Designing a minibinder against a PadR transcription regulator

The target is a PadR N-terminal domain-containing transcription regulator from Bacillota: MARTQLQNLTEPMYYILLTLTKERHGYEIMQTIEKLTEGRVVVGPGTLYSLLSRFQEEEIIRRVSDEGRRKTYIITKLGTEILEGEINRLRQLISDGEGILKYGSISKEDDTTEDKREIKDGYKTRKSIFKRPDDDILF

The starting binder has 87 residues: SEEIKEFQKEILDHAFEIMLDNAIEDPKLIGLFEEFFQFFRTGRYTDEELMRVANRILEQAKKHPVAPSMLRELKKMIEELRDLLAQ

In silico complex, binder last:
């Protein structure tokens, strides 16, 4: 089956691929991730070795032939597609979360449950999700 | 000190190539890389500590079927690092 169906990118995978949108040596990958994330993400040699090996095997990255120097790595077209897919997934997650947390409702879902009193989520006229706690005393 | 960091970078990258080209799975070698990388990242080490870990990387890599030319190049990088530190 397609590799893209097996998993979402882990955080180290995501940042490794981001840094490899330009040709980089192995040390540059580790250094750039730490700088870019201001220390939030530190990828050490063991993790980098494991992920570079896997990414090469899956043709997500490739080593660039160099004439007599250390090799660099760069993302492939397949790797770019995977990275862009992950960014789109994350964008959707952010949009969904911000919608719920910032606006306090999921009005589109209420519309689909409508037949009882043609309104929201089982409390037909309760648009005041944010009413004071003592309003519930009306039992 | 910039020259020292440059040789540390070369050693790290060459060690990655050795491991990738030979599909080496050796937790001890990986641990030595982690230690060497921490020296590079933090700048906190003595010359003795840096050379000890570098030499142990070479000796551990020799336990694997690595092309002799790759091992000779790693050894040369480590010797150049030693010479630079001795200044």
């Amino acid at each position: 089956m397609a590799r893209t169906q097996l998993q979402n990118l882990t955080e180290p995978m995501y940042y490794i691929l981001l840094t490899l949108t330009k040709e980089r040596h192995g040390y540059e990958i580790m250094q750039t991730i730490e700088k870019l994330t201001e220390g939030r993400v530190v990828v050490g040699p063991g993790t980098l070795y494991s992920l570079l090996s896997r990414f090469q095997e899956e043709e997500i990255i490739r080593r660039v032939s160099d004439e007599g120097r250390r090799k660099t790595y760069i993302i492939t077209k397949l790797g770019t597609e995977i990275l862009e897919g992950e960014i789109n997934r994350l964008r959707q997650l952010i949009s969904d979360g911000e919608g719920i947390l910032k606006y306090g409702s999921i009005s589109k879902e209420d519309d689909t449950t409508e037949d009882k009193r043609e309104i929201k989520d089982g409390y037909k006229t309760r648009k005041s999700i944010f009413k004071r706690p003592d309003d519930d005393i009306l039992f | 000190s910039e020259e020292i960091k440059e040789f540390q970078k070369e050693i790290l990258d060459h060690a990655f190539e050795i491991m990738l080209d030979n599909a080496i799975e050796d937790p001890k070698l990986i641990g030595l890389f982690e230690e060497f990388f921490q020296f590079f990242r933090t700048g906190r080490y003595t010359d003795e500590e840096l050379m000890r870990v570098a030499n142990r990387i070479l000796e551990q890599a020799k336990k694997h079927p690595v092309a002799p030319s790759m091992l000779r190049e790693l050894k040369k990088m480590i010797e150049e690092l030693r010479d630079l530190l001795a200044q």

The target site combines a largely nonpolar surface, including Tyr27, Met30, Pro45 and Tyr49, with a basic patch formed by Arg63, Arg69, Arg70 and Lys71. The binder meets it mainly through its first two helices. All structures and binding outcomes here are computed, not measured.

1. Are the binder substitutions Asp13→Ile and Met19→Leu tolerated together without loss of affinity? Prediction: no, affinity falls. In the starting binder's first helix, Asp13 hydrogen-bonds to the backbone of target Gly26 and Tyr27 and forms a salt bridge with Arg70, while Met19 rests against target Tyr49. The mutant cannot be placed reliably, so its contacts are unknown. Isoleucine lacks aspartate's polar group, a plausible cause, but either substitution could contribute.

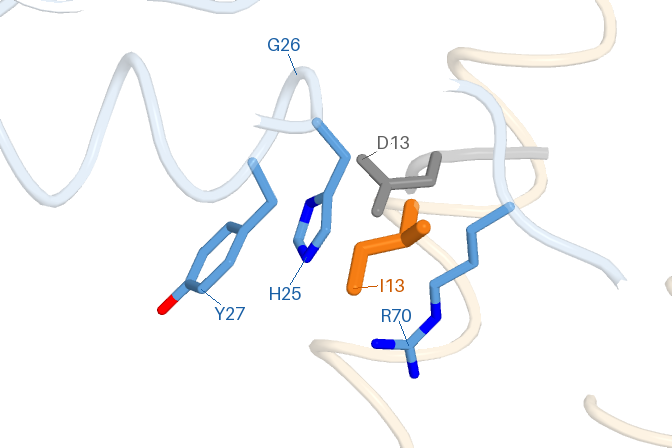
Asp13→Ile near target His25, Gly26, Tyr27 and Arg70, with the old side chain gray, the new one orange and target residues blue. Dashes in these pictures mark polar contacts in a single prediction; a bond that most other predictions lack is treated as absent in the text.

2. Imagine the starting binder with only Ala23→Gly and Glu34→Met. How would its affinity compare? Prediction: it would be lower. Binder loop position 23 only grazes target Tyr49 either way. In the second helix, Met34 still touches target Pro45 but loses the glutamate's contact with Gly44 and hydrogen bond to the Gly46 backbone. Binder Asp13 also loses its bonds to the target backbone, so weaker polar anchoring may explain the result.

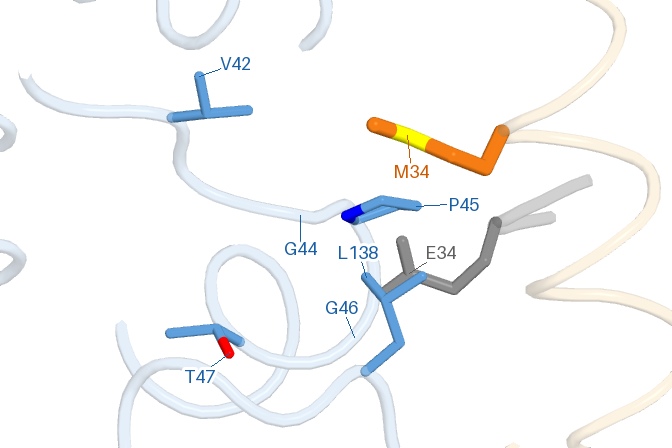
Glu34→Met near target Gly44, Pro45 and Gly46.

3. Is the Asp13→Ala mutant expected to keep, gain or lose binding? Prediction: it is likely to lose binding. Alanine still lies against target Tyr27 and Arg70, but the hydrogen bonds and salt bridge disappear. New salt bridges, from binder Glu10 to target Arg70 and binder Asp21 to target Lys71, do not compensate. This suggests that the carboxylate's exact placement matters.

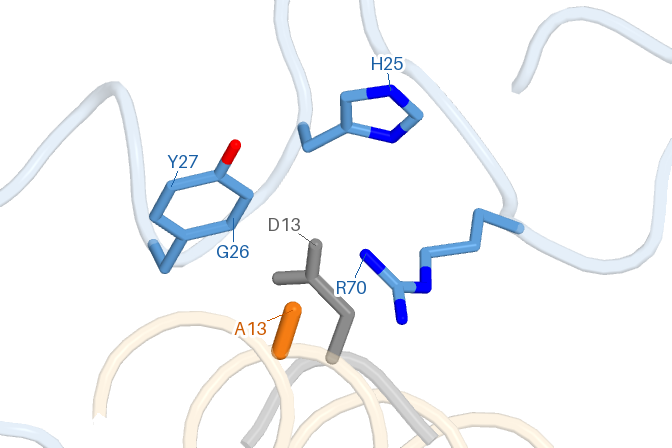
Asp13→Ala near target Gly26, Tyr27 and Arg70.

4. Might the Glu10→Gln mutant bind more poorly? Prediction: no, binding should be similar. Binder Glu10 leans on target Arg70 without forming a salt bridge. Glutamine hardly reaches that arginine, while binder Glu17 comes into contact with it. The charge at position 10 appears dispensable here, and the starting binder remains the best design so far.

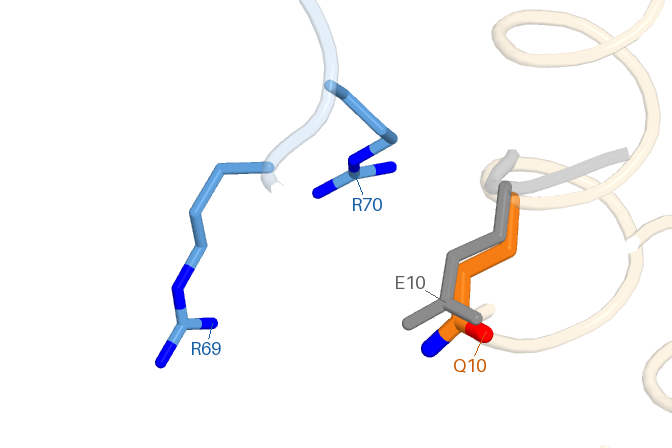
Glu10→Gln near target Arg69 and Arg70.

5. Would the Leu20→Gln mutant bind better or worse than the best design so far? Prediction: worse. From the binder's first helix, Leu20 nestles among target Tyr49, Ser53 and Tyr73. Glutamine keeps only Tyr49, and binder Asp13 trades its bond to target Gly26 for one to His25. A polar amide probably suits the space between these aromatic rings less well than leucine does.

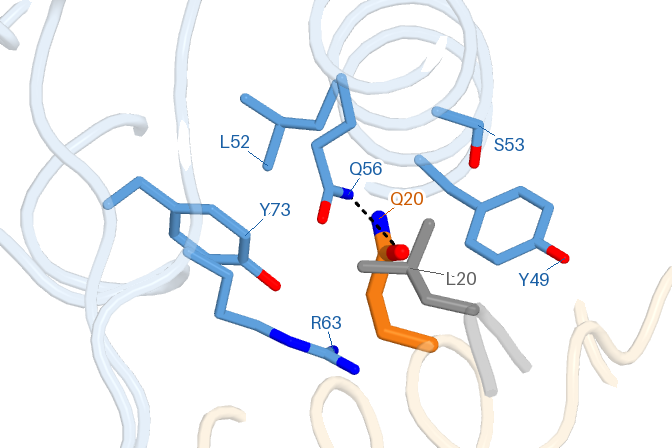
Leu20→Gln near target Tyr49, Leu52, Ser53 and Tyr73.

6. Is Ala23→Ser tolerated without loss of affinity? Prediction: yes, with affinity about unchanged. Both residues merely brush target Tyr49 from the binder's loop, and the added hydroxyl finds no partner on the target. Ala23 stays.

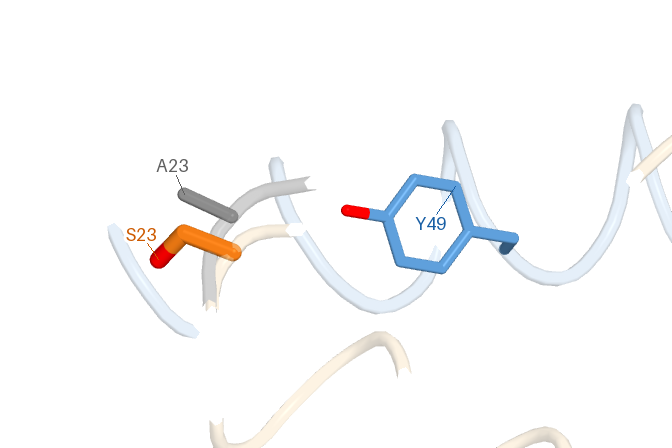
Ala23→Ser near target Tyr49.

7. Picture a binder differing from the best design so far only by Lys9→Thr. How would its affinity compare? Prediction: it would be comparable. Threonine preserves the contact with target Tyr27 and adds hydrogen bonds to Arg70, while binder Glu17 gains polar links to target Arg63 and Tyr73. These may only repay the cost of displacing water, and Lys9 is retained.

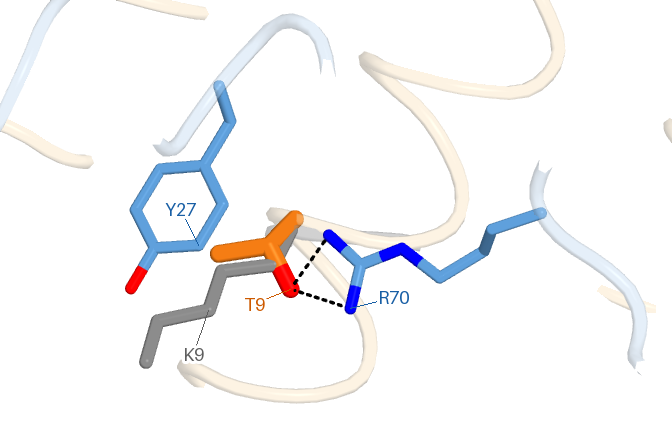
Lys9→Thr near target Tyr27 and Arg70.

8. Should we expect the Glu17→Lys mutant to keep, gain or lose binding? Prediction: a loss is likely. Binder Glu17 lies along target Lys71 and hydrogen-bonds to its backbone. Lysine still touches Lys71 but bonds to the backbone of target Asp66 instead. Bringing a positive charge into the basic patch probably costs more than this bond returns.

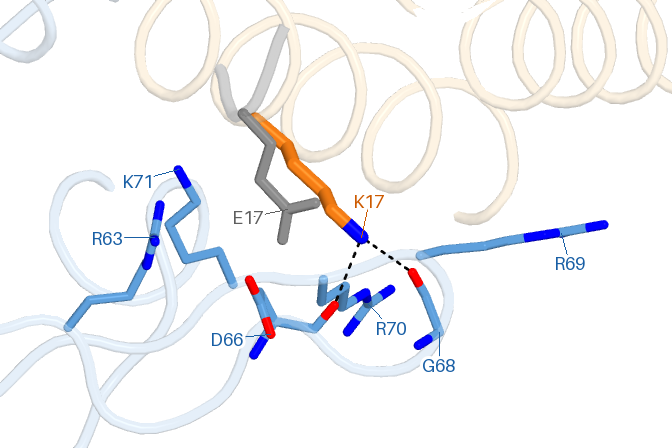
Glu17→Lys near target Arg63, Asp66, Arg70 and Lys71.

9. Might a mutant with Glu17→Asp and Leu20→Glu bind more poorly? Prediction: yes, poorer binding is expected. The shorter Asp17 scarcely reaches the target's basic loop. Glu20 touches target Lys71 and hydrogen-bonds to Tyr73 but abandons Tyr49 and Ser53, and binder Asp21 switches its salt bridge from target Arg63 to Lys71. Lost leucine packing would fit mutant 5, though the two substitutions are not separated here.

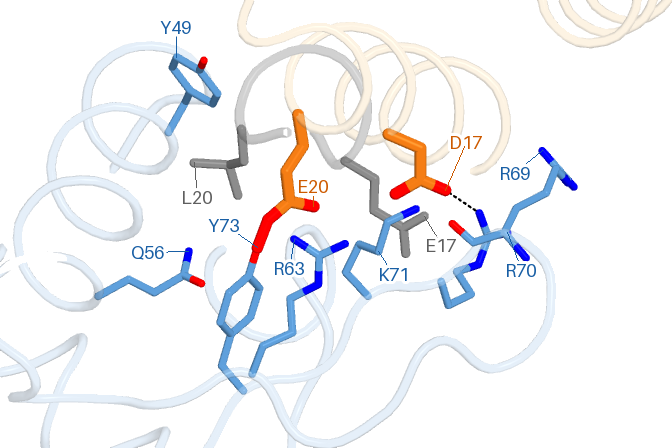
Glu17→Asp and Leu20→Glu near target Tyr49, Arg63, Lys71 and Tyr73.

10. Would the Phe40→Ala mutant bind better or worse than the best design so far? Prediction: better. In the binder's second helix, Phe40 only skims target Tyr27 and Gln31. Alanine sits against Tyr27, and binder Leu12 and Phe37 now reach that tyrosine too. The bulky ring may have kept its neighbors from settling onto the target. Ala40 is carried forward.

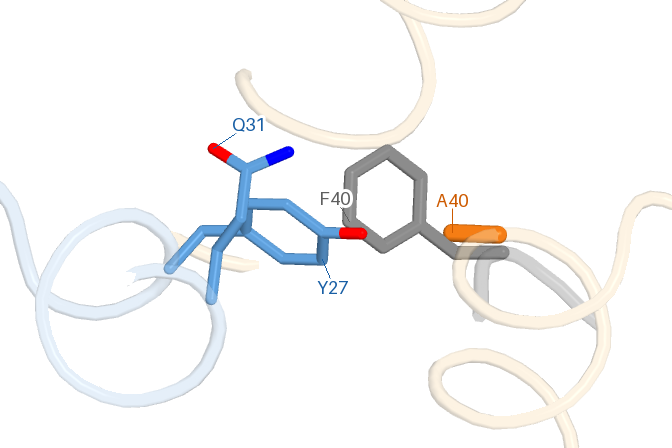
Phe40→Ala near target Tyr27 and Gln31.

11. Is Phe37→Met tolerated in this new background without loss of affinity? Prediction: no, affinity drops sharply. Binder Phe37 covers target Tyr27, Met30, Gly44 and Pro45. Methionine keeps all but Gly44, yet binder Ala40 also loses its packing against target Tyr27, as does binder Arg41 against target Glu34. A flat, rigid ring seems to support this whole region in a way a flexible chain cannot.

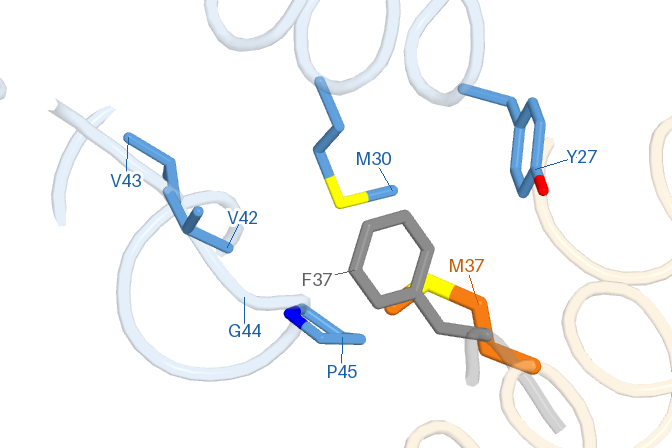
Phe37→Met near target Tyr27, Met30, Gly44 and Pro45.

12. Suppose the only change to the best design so far is Ile24→Asn. How would affinity compare? Prediction: it would be lower. Binder Ile24 hydrogen-bonds to target Tyr49 through its backbone. With asparagine that bond is gone, and binder Leu20 parts from target Ser53. Since both residues have the same backbone atoms, isoleucine probably helps by holding the loop in position.

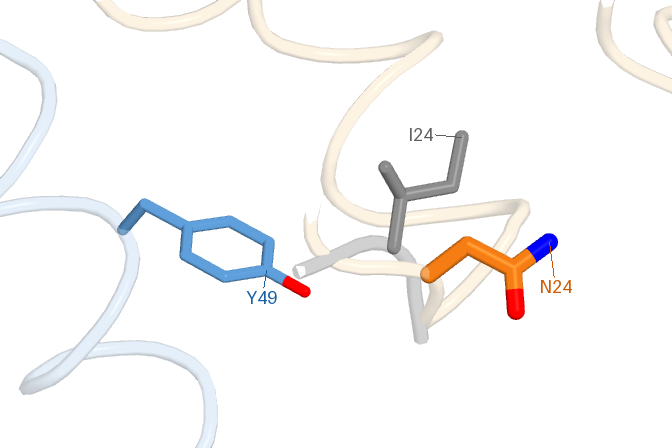
Ile24→Asn near target Tyr49.

13. Is the Leu12→Phe mutant likely to keep, gain or lose binding? Prediction: it is likely to gain. Binder Leu12 touches only target Tyr27, whereas phenylalanine extends to Met30 and Pro45, taking over those contacts from binder Phe16. The backbone bond from binder Met19 to target Tyr49, seen in the starting design, also reappears. The larger ring seems to cover the nonpolar surface better, and Phe12 is carried forward.

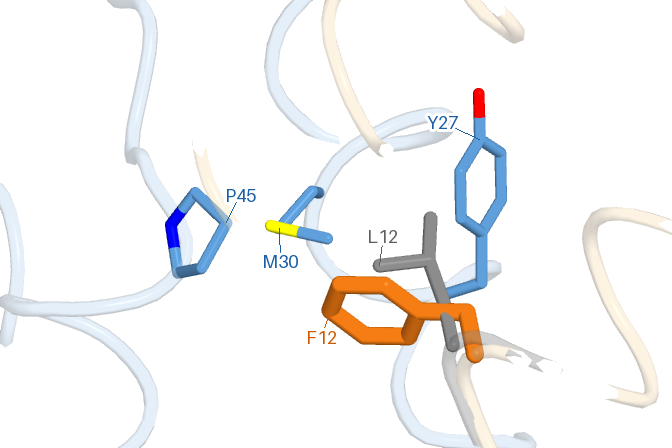
Leu12→Phe near target Tyr27, Met30 and Pro45.

14. Might Phe16→Leu together with Phe33→Met weaken binding? Prediction: no, this mutant should bind better. Leu16 keeps target Tyr49 but gives up Leu48, Met33 retains little of the old contact with target Pro45, and binder Leu20 gains target Leu52. Smaller side chains may relieve crowding near binder Phe12, although the contacts do not establish this or single out either substitution. Both are carried forward.

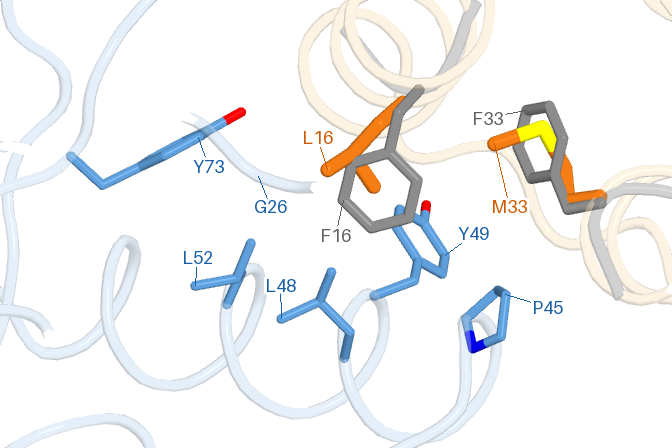
Phe16→Leu and Phe33→Met near target Pro45, Leu48, Tyr49 and Leu52.

15. Would the Glu17→Leu mutant bind better or worse than the best design so far? Prediction: neither, it is about the same. In this background, binder Glu17 simply rests on target Lys71. Leucine does likewise and also reaches target Arg63. A negative charge appears unnecessary here, but without a predicted gain, Glu17 stays.

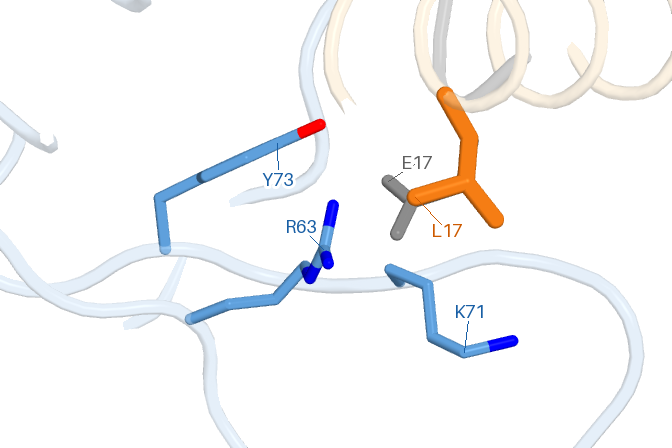
Glu17→Leu near target Arg63, Lys71 and Tyr73.

16. Can the binder accept Phe37→Tyr without losing affinity? Prediction: yes, affinity is essentially unchanged. Like phenylalanine, tyrosine lies against target Tyr27, Met30 and Pro45. Set beside the methionine of mutant 11, this suggests that the aromatic ring is what counts and the hydroxyl adds little. Phe37 is retained.

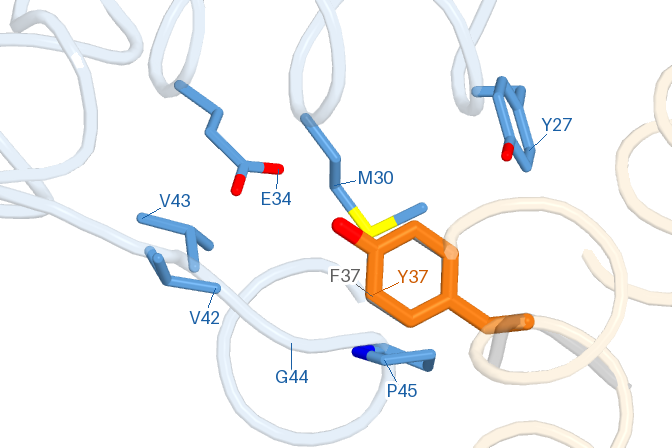
Phe37→Tyr near target Tyr27, Met30 and Pro45.

17. Imagine adding Met19→Leu and Ala23→Met to the best design so far. How would affinity compare? Prediction: roughly unchanged. Leu19 preserves both the packing and the backbone hydrogen bond with target Tyr49, while Met23, like alanine, hardly meets it. Neither is adopted. The result hints that Asp13→Ile is the costly part of mutant 1, though the backgrounds differ.

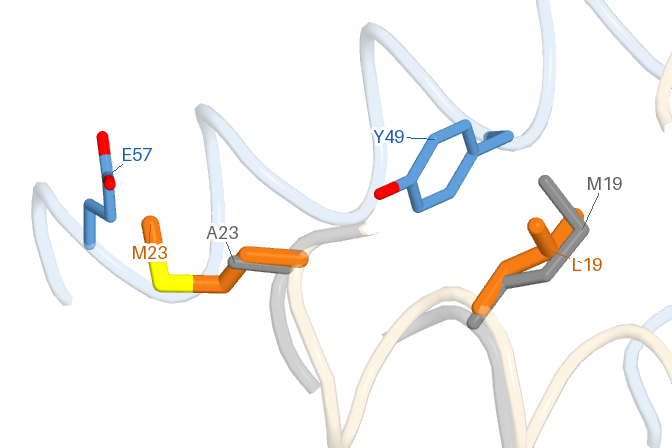
Met19→Leu and Ala23→Met near target Tyr49 and Glu57.

18. Would you expect Glu17→Asp alone to keep, gain or lose binding? Prediction: it is likely to keep it. Aspartate stays against target Lys71 and adds hydrogen bonds to its backbone and to Tyr73, while binder His14 bonds to the backbone of target Arg69. These bring no clear predicted benefit, so Glu17 remains. This tolerance points toward Leu20→Glu as the problem in mutant 9, again across different backgrounds.

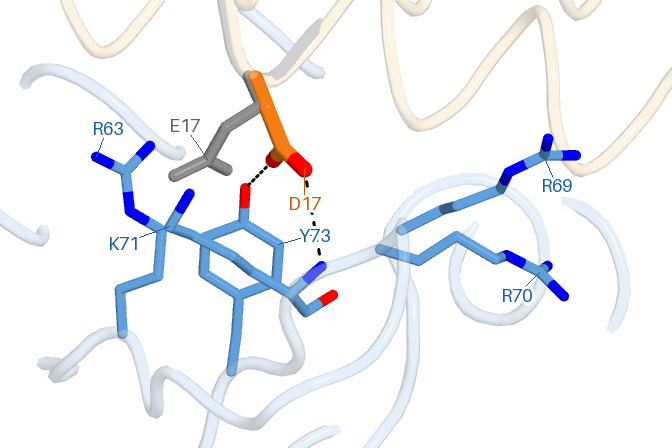
Glu17→Asp near target Arg69, Lys71 and Tyr73.

The best design overall combines Leu12→Phe, Phe16→Leu, Phe33→Met and Phe40→Ala. It is predicted to bind far better than the start, and its interface is modelled with confidence.

Its sequence is: SEEIKEFQKEIFDHALEIMLDNAIEDPKLIGLMEEFFQFARTGRYTDEELMRVANRILEQAKKHPVAPSMLRELKKMIEELRDLLAQ

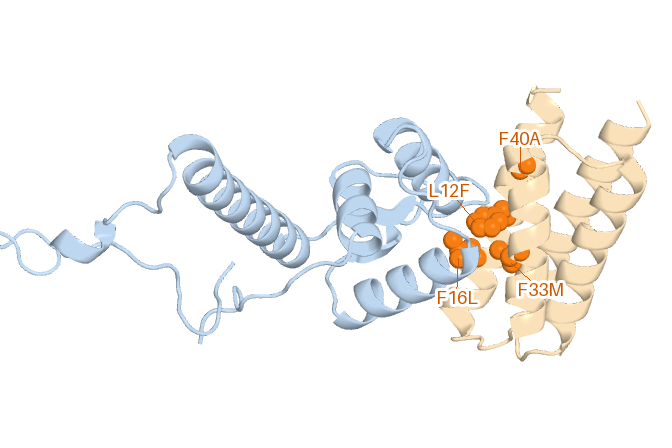
The final complex, with the target pale blue, the binder pale orange and side chains that differ from the start as orange spheres.

What does this target want from a binder? The predictions favor aromatic rings at binder positions 12 and 37, covering target Tyr27, Met30 and Pro45, with either phenylalanine or tyrosine at 37. Around those rings they favor less bulk: alanine at 40, and leucine at 16 paired with methionine at 33. Near target Tyr49, they favor nonpolar Leu20 and Ile24 on the binder.

Among polar contacts, the predictions most clearly favor binder Asp13, which engages both the target's Gly26–Tyr27 backbone and Arg70. Binder Glu34 may provide another anchor at target Gly46, although it is never changed alone. Binder positions 9, 10, 17, 19 and 23 appear more forgiving, and extra hydrogen bonds from 9 or 17 bring no clear predicted gain. The changes to avoid, on these predictions, are removing the carboxylate at 13, placing a positive charge at 17, making 20 or 24 polar and, above all, giving up the ring at 37.